# A minibinder against a Stage 0 sporulation protein A homolog

The target was a Stage 0 sporulation protein A homolog from Eubacteriales.

Target sequence: MRLLVVEDEKKLCDMIAKSLHQAGYEVDTCNDGEEALDMIYAEMYDLIVLDLNLPGMDVMDILRELRKENEETKVLILSARSQIADKVDGLDAGTNDYMEKPFHLQELEARVRSLTRRKFVQKY

Starting binder: GYAELLKILAEKYPGEDNLEVNAYFASLLKYAKRQGLSPDEAADIFLEKLADLLKDPKVVGGLVQFAYEYVEDEDDEEIQEFAFRIVLKVIQR

Computed backbone of the complex, before any changes:
Amino acid sequence: MRLLVVEDEKKLCDMIAKSLHQAGYEVDTCNDGEEALDMIYAEMYDLIVLDLNLPGMDVMDILRELRKENEETKVLILSARSQIADKVDGLDAGTNDYMEKPFHLQELEARVRSLTRRKFVQKY
Amino acid sequence: GYAELLKILAEKYPGEDNLEVNAYFASLLKYAKRQGLSPDEAADIFLEKLADLLKDPKVVGGLVQFAYEYVEDEDDEEIQEFAFRIVLKVIQR
Repeated sequence: MRLLVVEDEKKLCDMIAKSLHQAGYEVDTCNDGEEALDMIYAEMYDLIVLDLNLPGMDVMDILRELRKENEETKVLILSARSQIADKVDGLDAGTNDYMEKPFHLQELEARVRSLTRRKFVQKY
Repeated sequence: GYAELLKILAEKYPGEDNLEVNAYFASLLKYAKRQGLSPDEAADIFLEKLADLLKDPKVVGGLVQFAYEYVEDEDDEEIQEFAFRIVLKVIQR
């Protein structure tokens, strides 16, 4: 299972990646939205952990680009509680789950596992 | 500044990294600033959510070491203050 973690705060990004790597996932990281788009375009991820509060880029544009050709990749949004409420009315962006900040890593791992459960790495 | 104060505390409170505690701490700092919380409000949230883990003195020491490292790399003095005030409340409880 290959994951992408998109989080502009480097220390937090690295800790999320470490937690998921220890849980058995192959994990790539990036700290900005333009790099995230490049990586999403270049690679097929099983799940993306995506911080809503990336500087300089609307996360919904990232989701739209992803969903143009990829409905299989799971997306877990990290967000402040108030921002989740704001998004409920405005966007069908193809997210699979939301998680509030601040968060426990164990809860993040549990949500990632739930979204990726019984997924085969390769079937062809 | 806050880095010097945390360095002193880090020398006094040795410990071991706890990924859960340190990740929650990091995820709280920018959230607290964005929401306009006071340092005391942020510290209360941290203690409420992590009280059980913070019973272990090694976990407390690991947090102090992590907070020092965090503040060394952080240019935003408001974030530095949040980090210091959370640590201070943890060690004073």

All structures and effects on binding described here were computed, not measured.

## The surface from target Pro102 to Gln106

The first design put serine in place of the binder's Glu20 and tryptophan in place of Asn22. It was a poorer predicted binder than the starting design, which remained the incumbent. Glu20 had packed against target Leu105 and Gln106 and hydrogen-bonded to their backbone, while Asn22 only grazed target Met15. The variant could not be placed reliably, so neither mutation could be singled out.

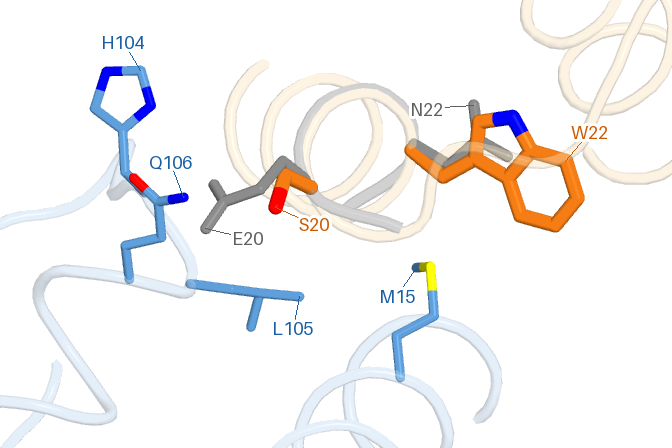
Serine for Glu20 and tryptophan for Asn22 near target Met15, Leu105 and Gln106, with old side chains gray, new ones orange and target residues blue. These views use one predicted model apiece and draw its polar contacts as dashes; only those that persist from model to model count as bonds in the text.

Threonine in place of Tyr24 gave a poorer predicted binder. The tyrosine had rested against target Pro102, Phe103 and His104. No dependable pose emerged, but a short, branched side chain probably could not cover that patch.

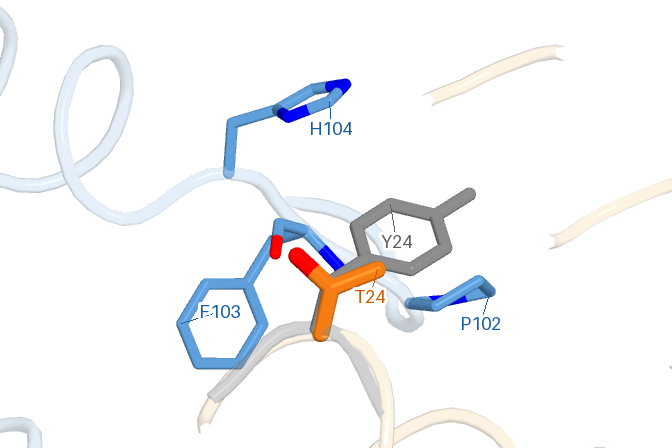
Threonine for Tyr24, overlaid on the incumbent's pose beside target Pro102, Phe103 and His104.

With histidine in place of Tyr24 and valine in place of Leu50, predicted binding was poorer and the pose uncertain. Leu50 had only brushed target His104. Histidine's smaller, more polar ring may have been an inadequate substitute, although the valine could also have contributed.

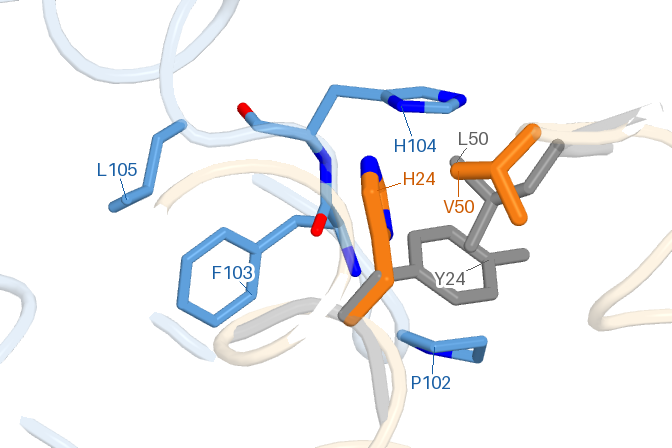
Histidine for Tyr24 and valine for Leu50, overlaid on the incumbent's pose near target Pro102 to Leu105.

Glutamate in place of Arg34, with glutamine in place of Lys49, left predicted binding about the same, and neither was kept. Glu34 packed against target Asn53 as arginine had, suggesting that charge mattered little there. Gln49 turned a glancing contact with target His104 into a hydrogen bond, while binder Asp73 stopped packing on target Lys11.

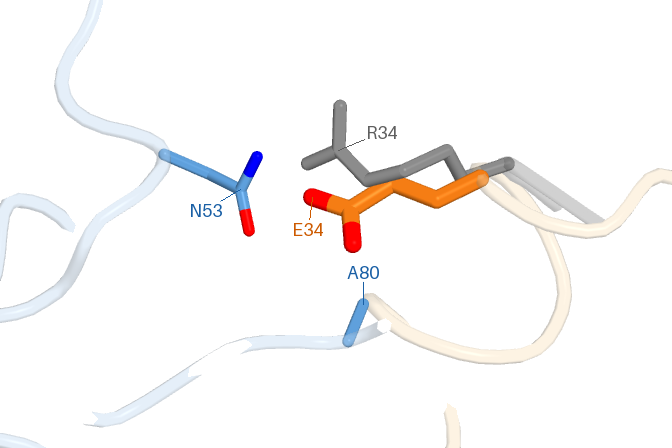
Glutamate for Arg34 beside target Asn53 and Ala80.

Tryptophan in place of Tyr24 and glutamine in place of Lys30 made a comparable predicted binder, so the incumbent stood. Tryptophan covered the same target residues as tyrosine, as a large aromatic ring might. Gln30 gave up lysine's salt bridge to target Asp8 and most of its contact with Glu9, and binder Asp73 again lost its packing on target Lys11.

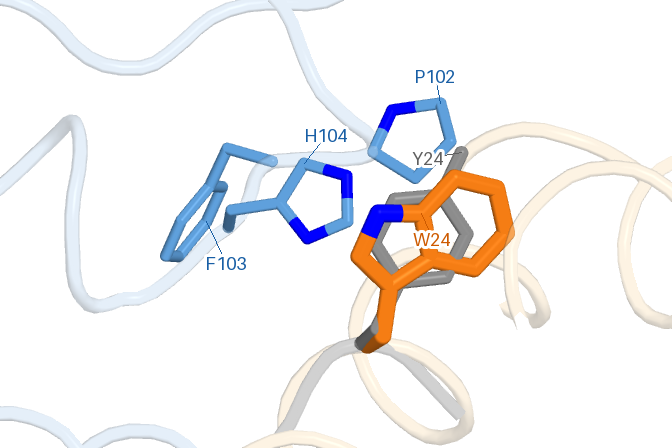
Tryptophan for Tyr24 against target Pro102, Phe103 and His104.

Arginine in place of Glu20 produced a poorer predicted binder with no trustworthy pose. A carboxylate can accept hydrogen bonds from backbone amides, whereas arginine's side chain is a donor. That difference plausibly cost the attachment to target Leu105 and Gln106.

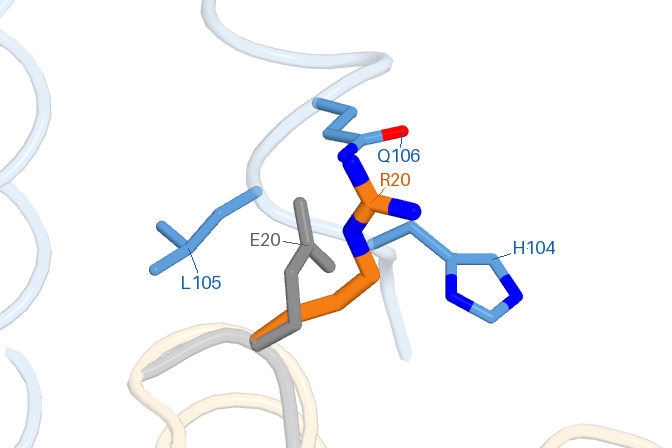
Arginine for Glu20, overlaid on the incumbent's pose near target His104, Leu105 and Gln106.

A design with serine in place of Asn22 and methionine in place of Tyr24 was a poorer predicted binder. Its placement was unresolved. Since Asn22 had hardly engaged target Met15, trading a flat ring for a flexible chain seemed the likelier cause, though the pair was not separated.

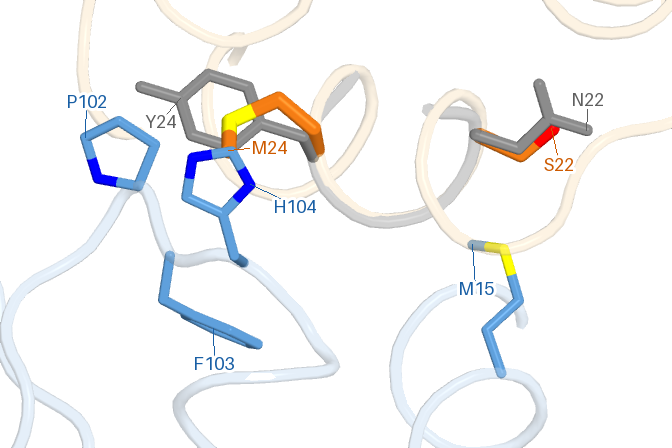
Methionine for Tyr24 and serine for Asn22 near target Met15, Pro102, Phe103 and His104.

## The surface from target Glu7 to Met15

Tyrosine in place of Phe66 and arginine in place of Tyr70 yielded a poorer predicted binder. Both original rings, on the binder's fourth helix, had packed against target Lys11, with Phe66 also reaching Met15 and Tyr70 reaching Glu9. Added polarity may have disturbed this packing, but without a credible pose the cause stayed open.

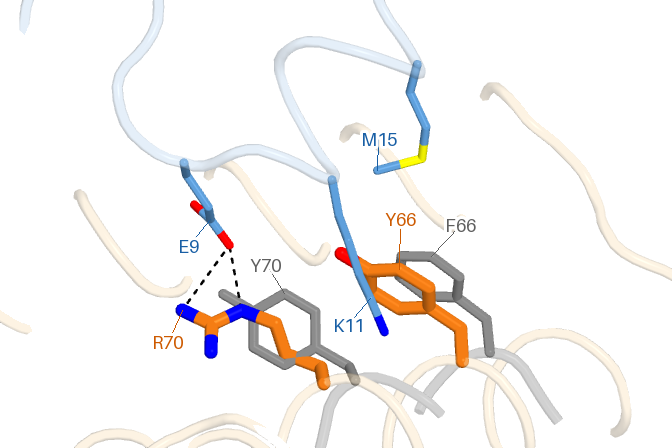
Tyrosine for Phe66 and arginine for Tyr70 near target Glu9, Lys11 and Met15.

Isoleucine in place of Ala26 made a better predicted binder, which became the incumbent. From the binder's second helix, alanine had reached only target Leu12, whereas isoleucine also packed against Glu9, Lys11 and Met15. The larger hydrophobic side chain apparently filled space that alanine had left empty. Binder Asn22 now packed on target Met15, and binder Lys30 gained a salt bridge to target Glu7. Binder Ser27 and Asp73 lost their packing on target Leu12 and Lys11, respectively.

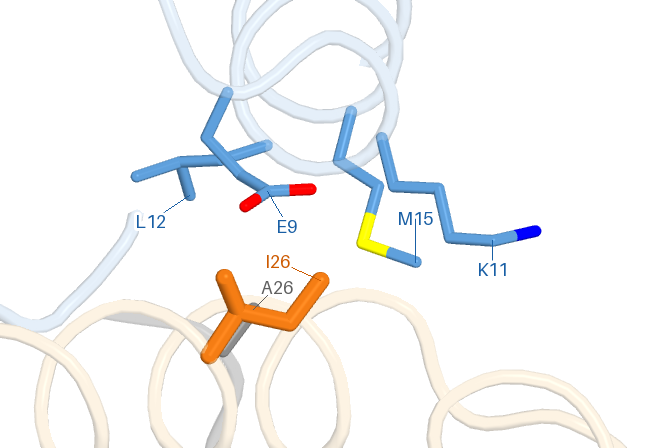
Isoleucine for Ala26 among target Glu9, Lys11, Leu12 and Met15.

Proline in place of Glu16, together with glutamine in place of Lys30, gave a far better predicted binder, and both mutations passed into the new incumbent. Lys30 had formed salt bridges with target Glu7, Asp8 and Asp51, but lay close to the like-charged Lys101. Neutral Gln30 hydrogen-bonded to Glu7 and Lys101 and packed against the latter. Binder Ser27 also came to rest on Lys101, binder Arg34 reached target Ala80, and binder Gln35 hydrogen-bonded to the Ala80 backbone.

Relief of charge repulsion may have let the helix settle closer. Position 16 made no steady target contact as either residue, but proline could have stiffened its loop. Neither mutation could claim the gain alone, especially as Gln30 had brought no net benefit when paired with Trp24 before Ile26 was present.

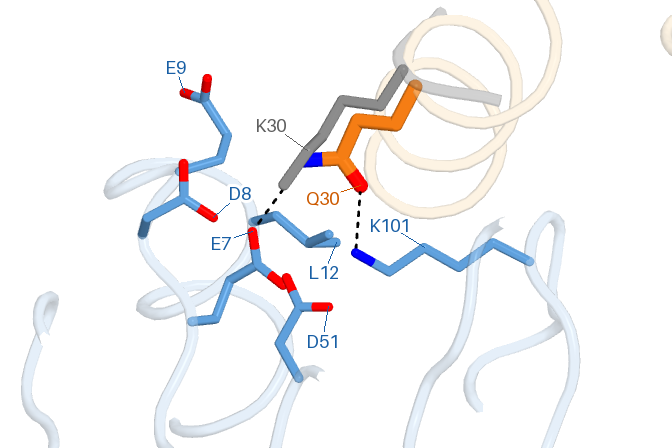
Glutamine for Lys30 among target Glu7, Asp8, Glu9, Leu12, Asp51 and Lys101.

## The loops bearing target Ala80 and His104

Threonine in place of Arg34 left predicted binding essentially unchanged and was not retained. It kept the packing on target Ala80 but lost that on Asn53, which therefore seemed dispensable.

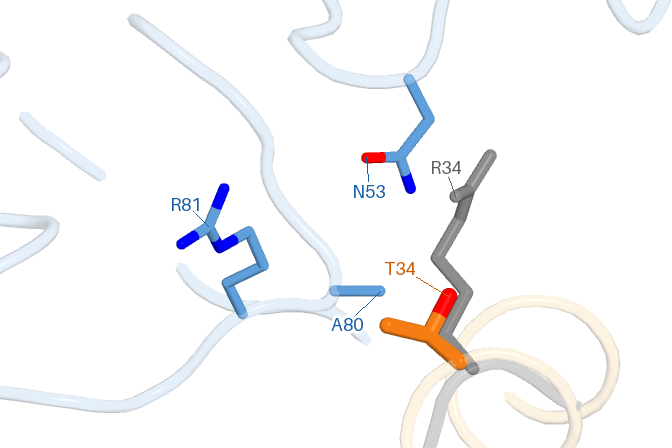
Threonine for Arg34 near target Asn53, Ala80 and Arg81.

Leucine in place of Tyr24 resulted in a far poorer predicted binder. Leucine still met target Pro102, Phe103 and His104, and binder Lys49 gained packing on Pro102, so the contacts alone did not explain the drop. Taken with the other variants at this position, it suggested that the patch needed a broad aromatic face rather than mere hydrophobicity.

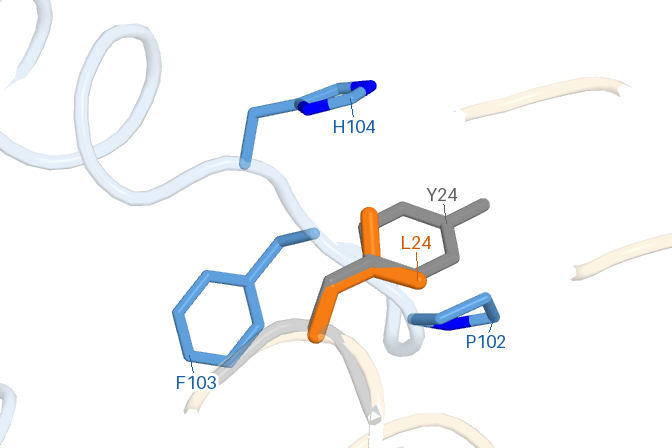
Leucine for Tyr24 against target Pro102, Phe103 and His104.

The design with proline in place of Glu20 and arginine in place of Lys49 was a far poorer predicted binder. Neither new residue held a steady target contact. The hydrogen bonds to target Leu105 and Gln106 vanished, as did binder Gln30's packing on target Lys101 and binder Gln35's bond to target Ala80. Proline, which cannot stand in for a carboxylate and can distort a helix, was the likelier cause, since Lys49 had been peripheral.

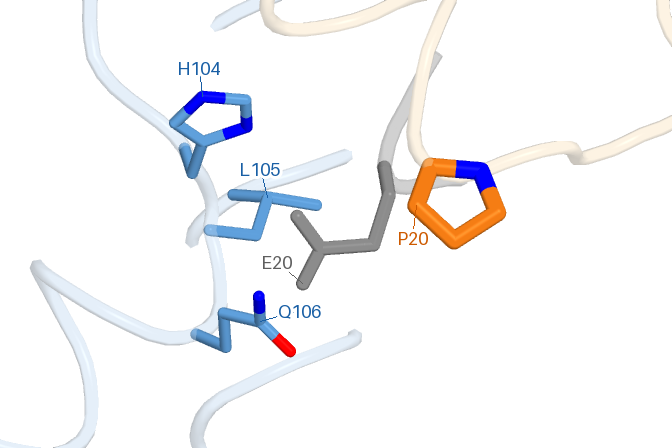
Proline for Glu20 near target His104, Leu105 and Gln106.

Aspartate in place of Arg34 gave a similar predicted binder and was set aside. Like threonine, it packed on target Ala80 without reaching Asn53. The position again appeared indifferent to charge and length.

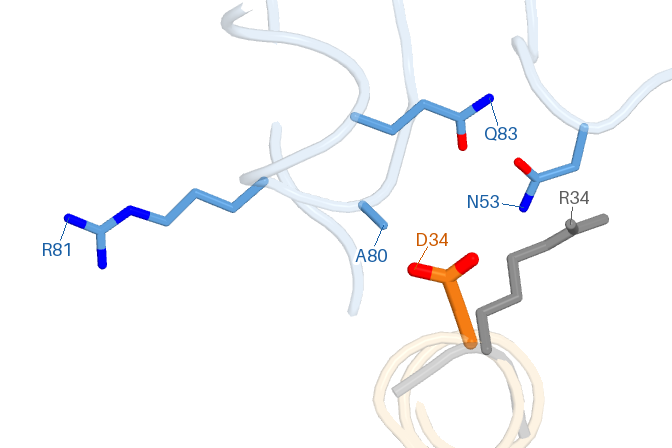
Aspartate for Arg34 near target Asn53, Ala80, Arg81 and Gln83.

## The flank at target Leu105 and the rim at Ala80

With valine in place of Ala23 and isoleucine in place of Leu50, predicted binding hardly moved, and the incumbent stayed. Valine added target Leu12 and Phe103 to alanine's contacts with Met15 and Leu105, but binder Ile26 lost its packing on target Glu9. Position 50 still only skimmed target His104. The extra bulk may have redistributed the packing without improving it.

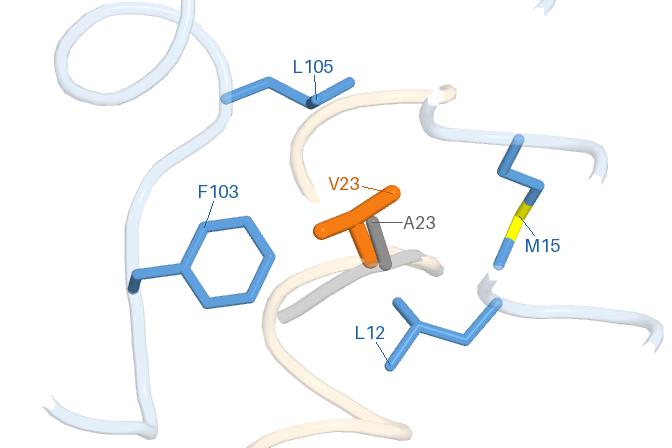
Valine for Ala23 among target Leu12, Met15, Phe103 and Leu105.

Lysine in place of Gln35 and alanine in place of Glu78 made an equivalent predicted binder that was not carried forward. The hydrogen bond to the target Ala80 backbone faded to a light touch, and binder Gln30 stopped packing on target Lys101. Position 78, on the fifth helix, had no lasting target contact before or after.

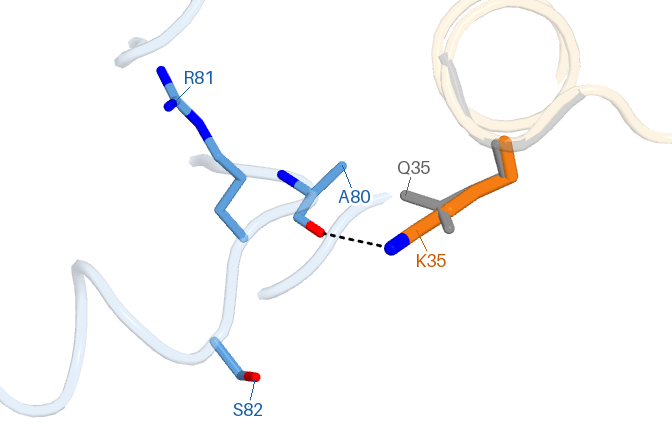
Lysine for Gln35 near target Ala80, Arg81 and Ser82.

Valine in place of Gln35 made no clear difference to predicted binding and was not adopted. It lost the bond to target Ala80 and merely grazed Ser82, implying that this hydrogen bond contributed little.

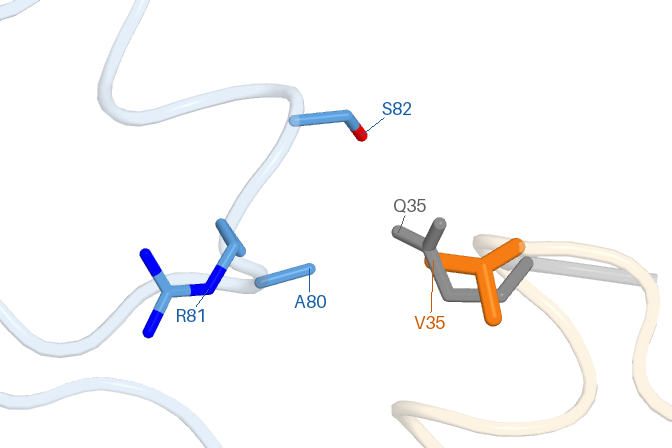
Valine for Gln35 near target Ala80, Arg81 and Ser82.

## The interface as a whole

The best design carried Pro16, Ile26 and Gln30. It was a far better predicted binder than the start, with a confidently modelled interface.

Final binder: GYAELLKILAEKYPGPDNLEVNAYFISLLQYAKRQGLSPDEAADIFLEKLADLLKDPKVVGGLVQFAYEYVEDEDDEEIQEFAFRIVLKVIQR

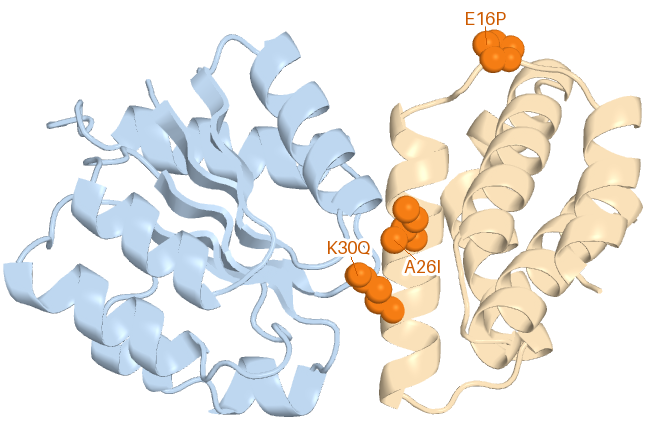
The final complex, with the target pale blue, the binder pale orange and the side chains that differ from the start as orange spheres.

The predictions favored an interface carried by the binder's second helix. They called for glutamate at position 20 against the backbone of target Leu105 and Gln106, a large aromatic at 24 over target Pro102 to His104, and a hydrophobic side chain such as isoleucine at 26 against target Leu12 and Met15. Neutral glutamine at 30, between target Glu7 and Lys101, was favored in combination with Pro16. Binder Phe66 and Tyr70 seemed worth keeping against target Lys11, though they were only changed together.

Binder positions 34 and 35 tolerated varied side chains, and more bulk at 23 offered no evident gain. The predictions argued against replacing Glu20, and against small or non-aromatic residues at 24, even ones that touched the same target residues.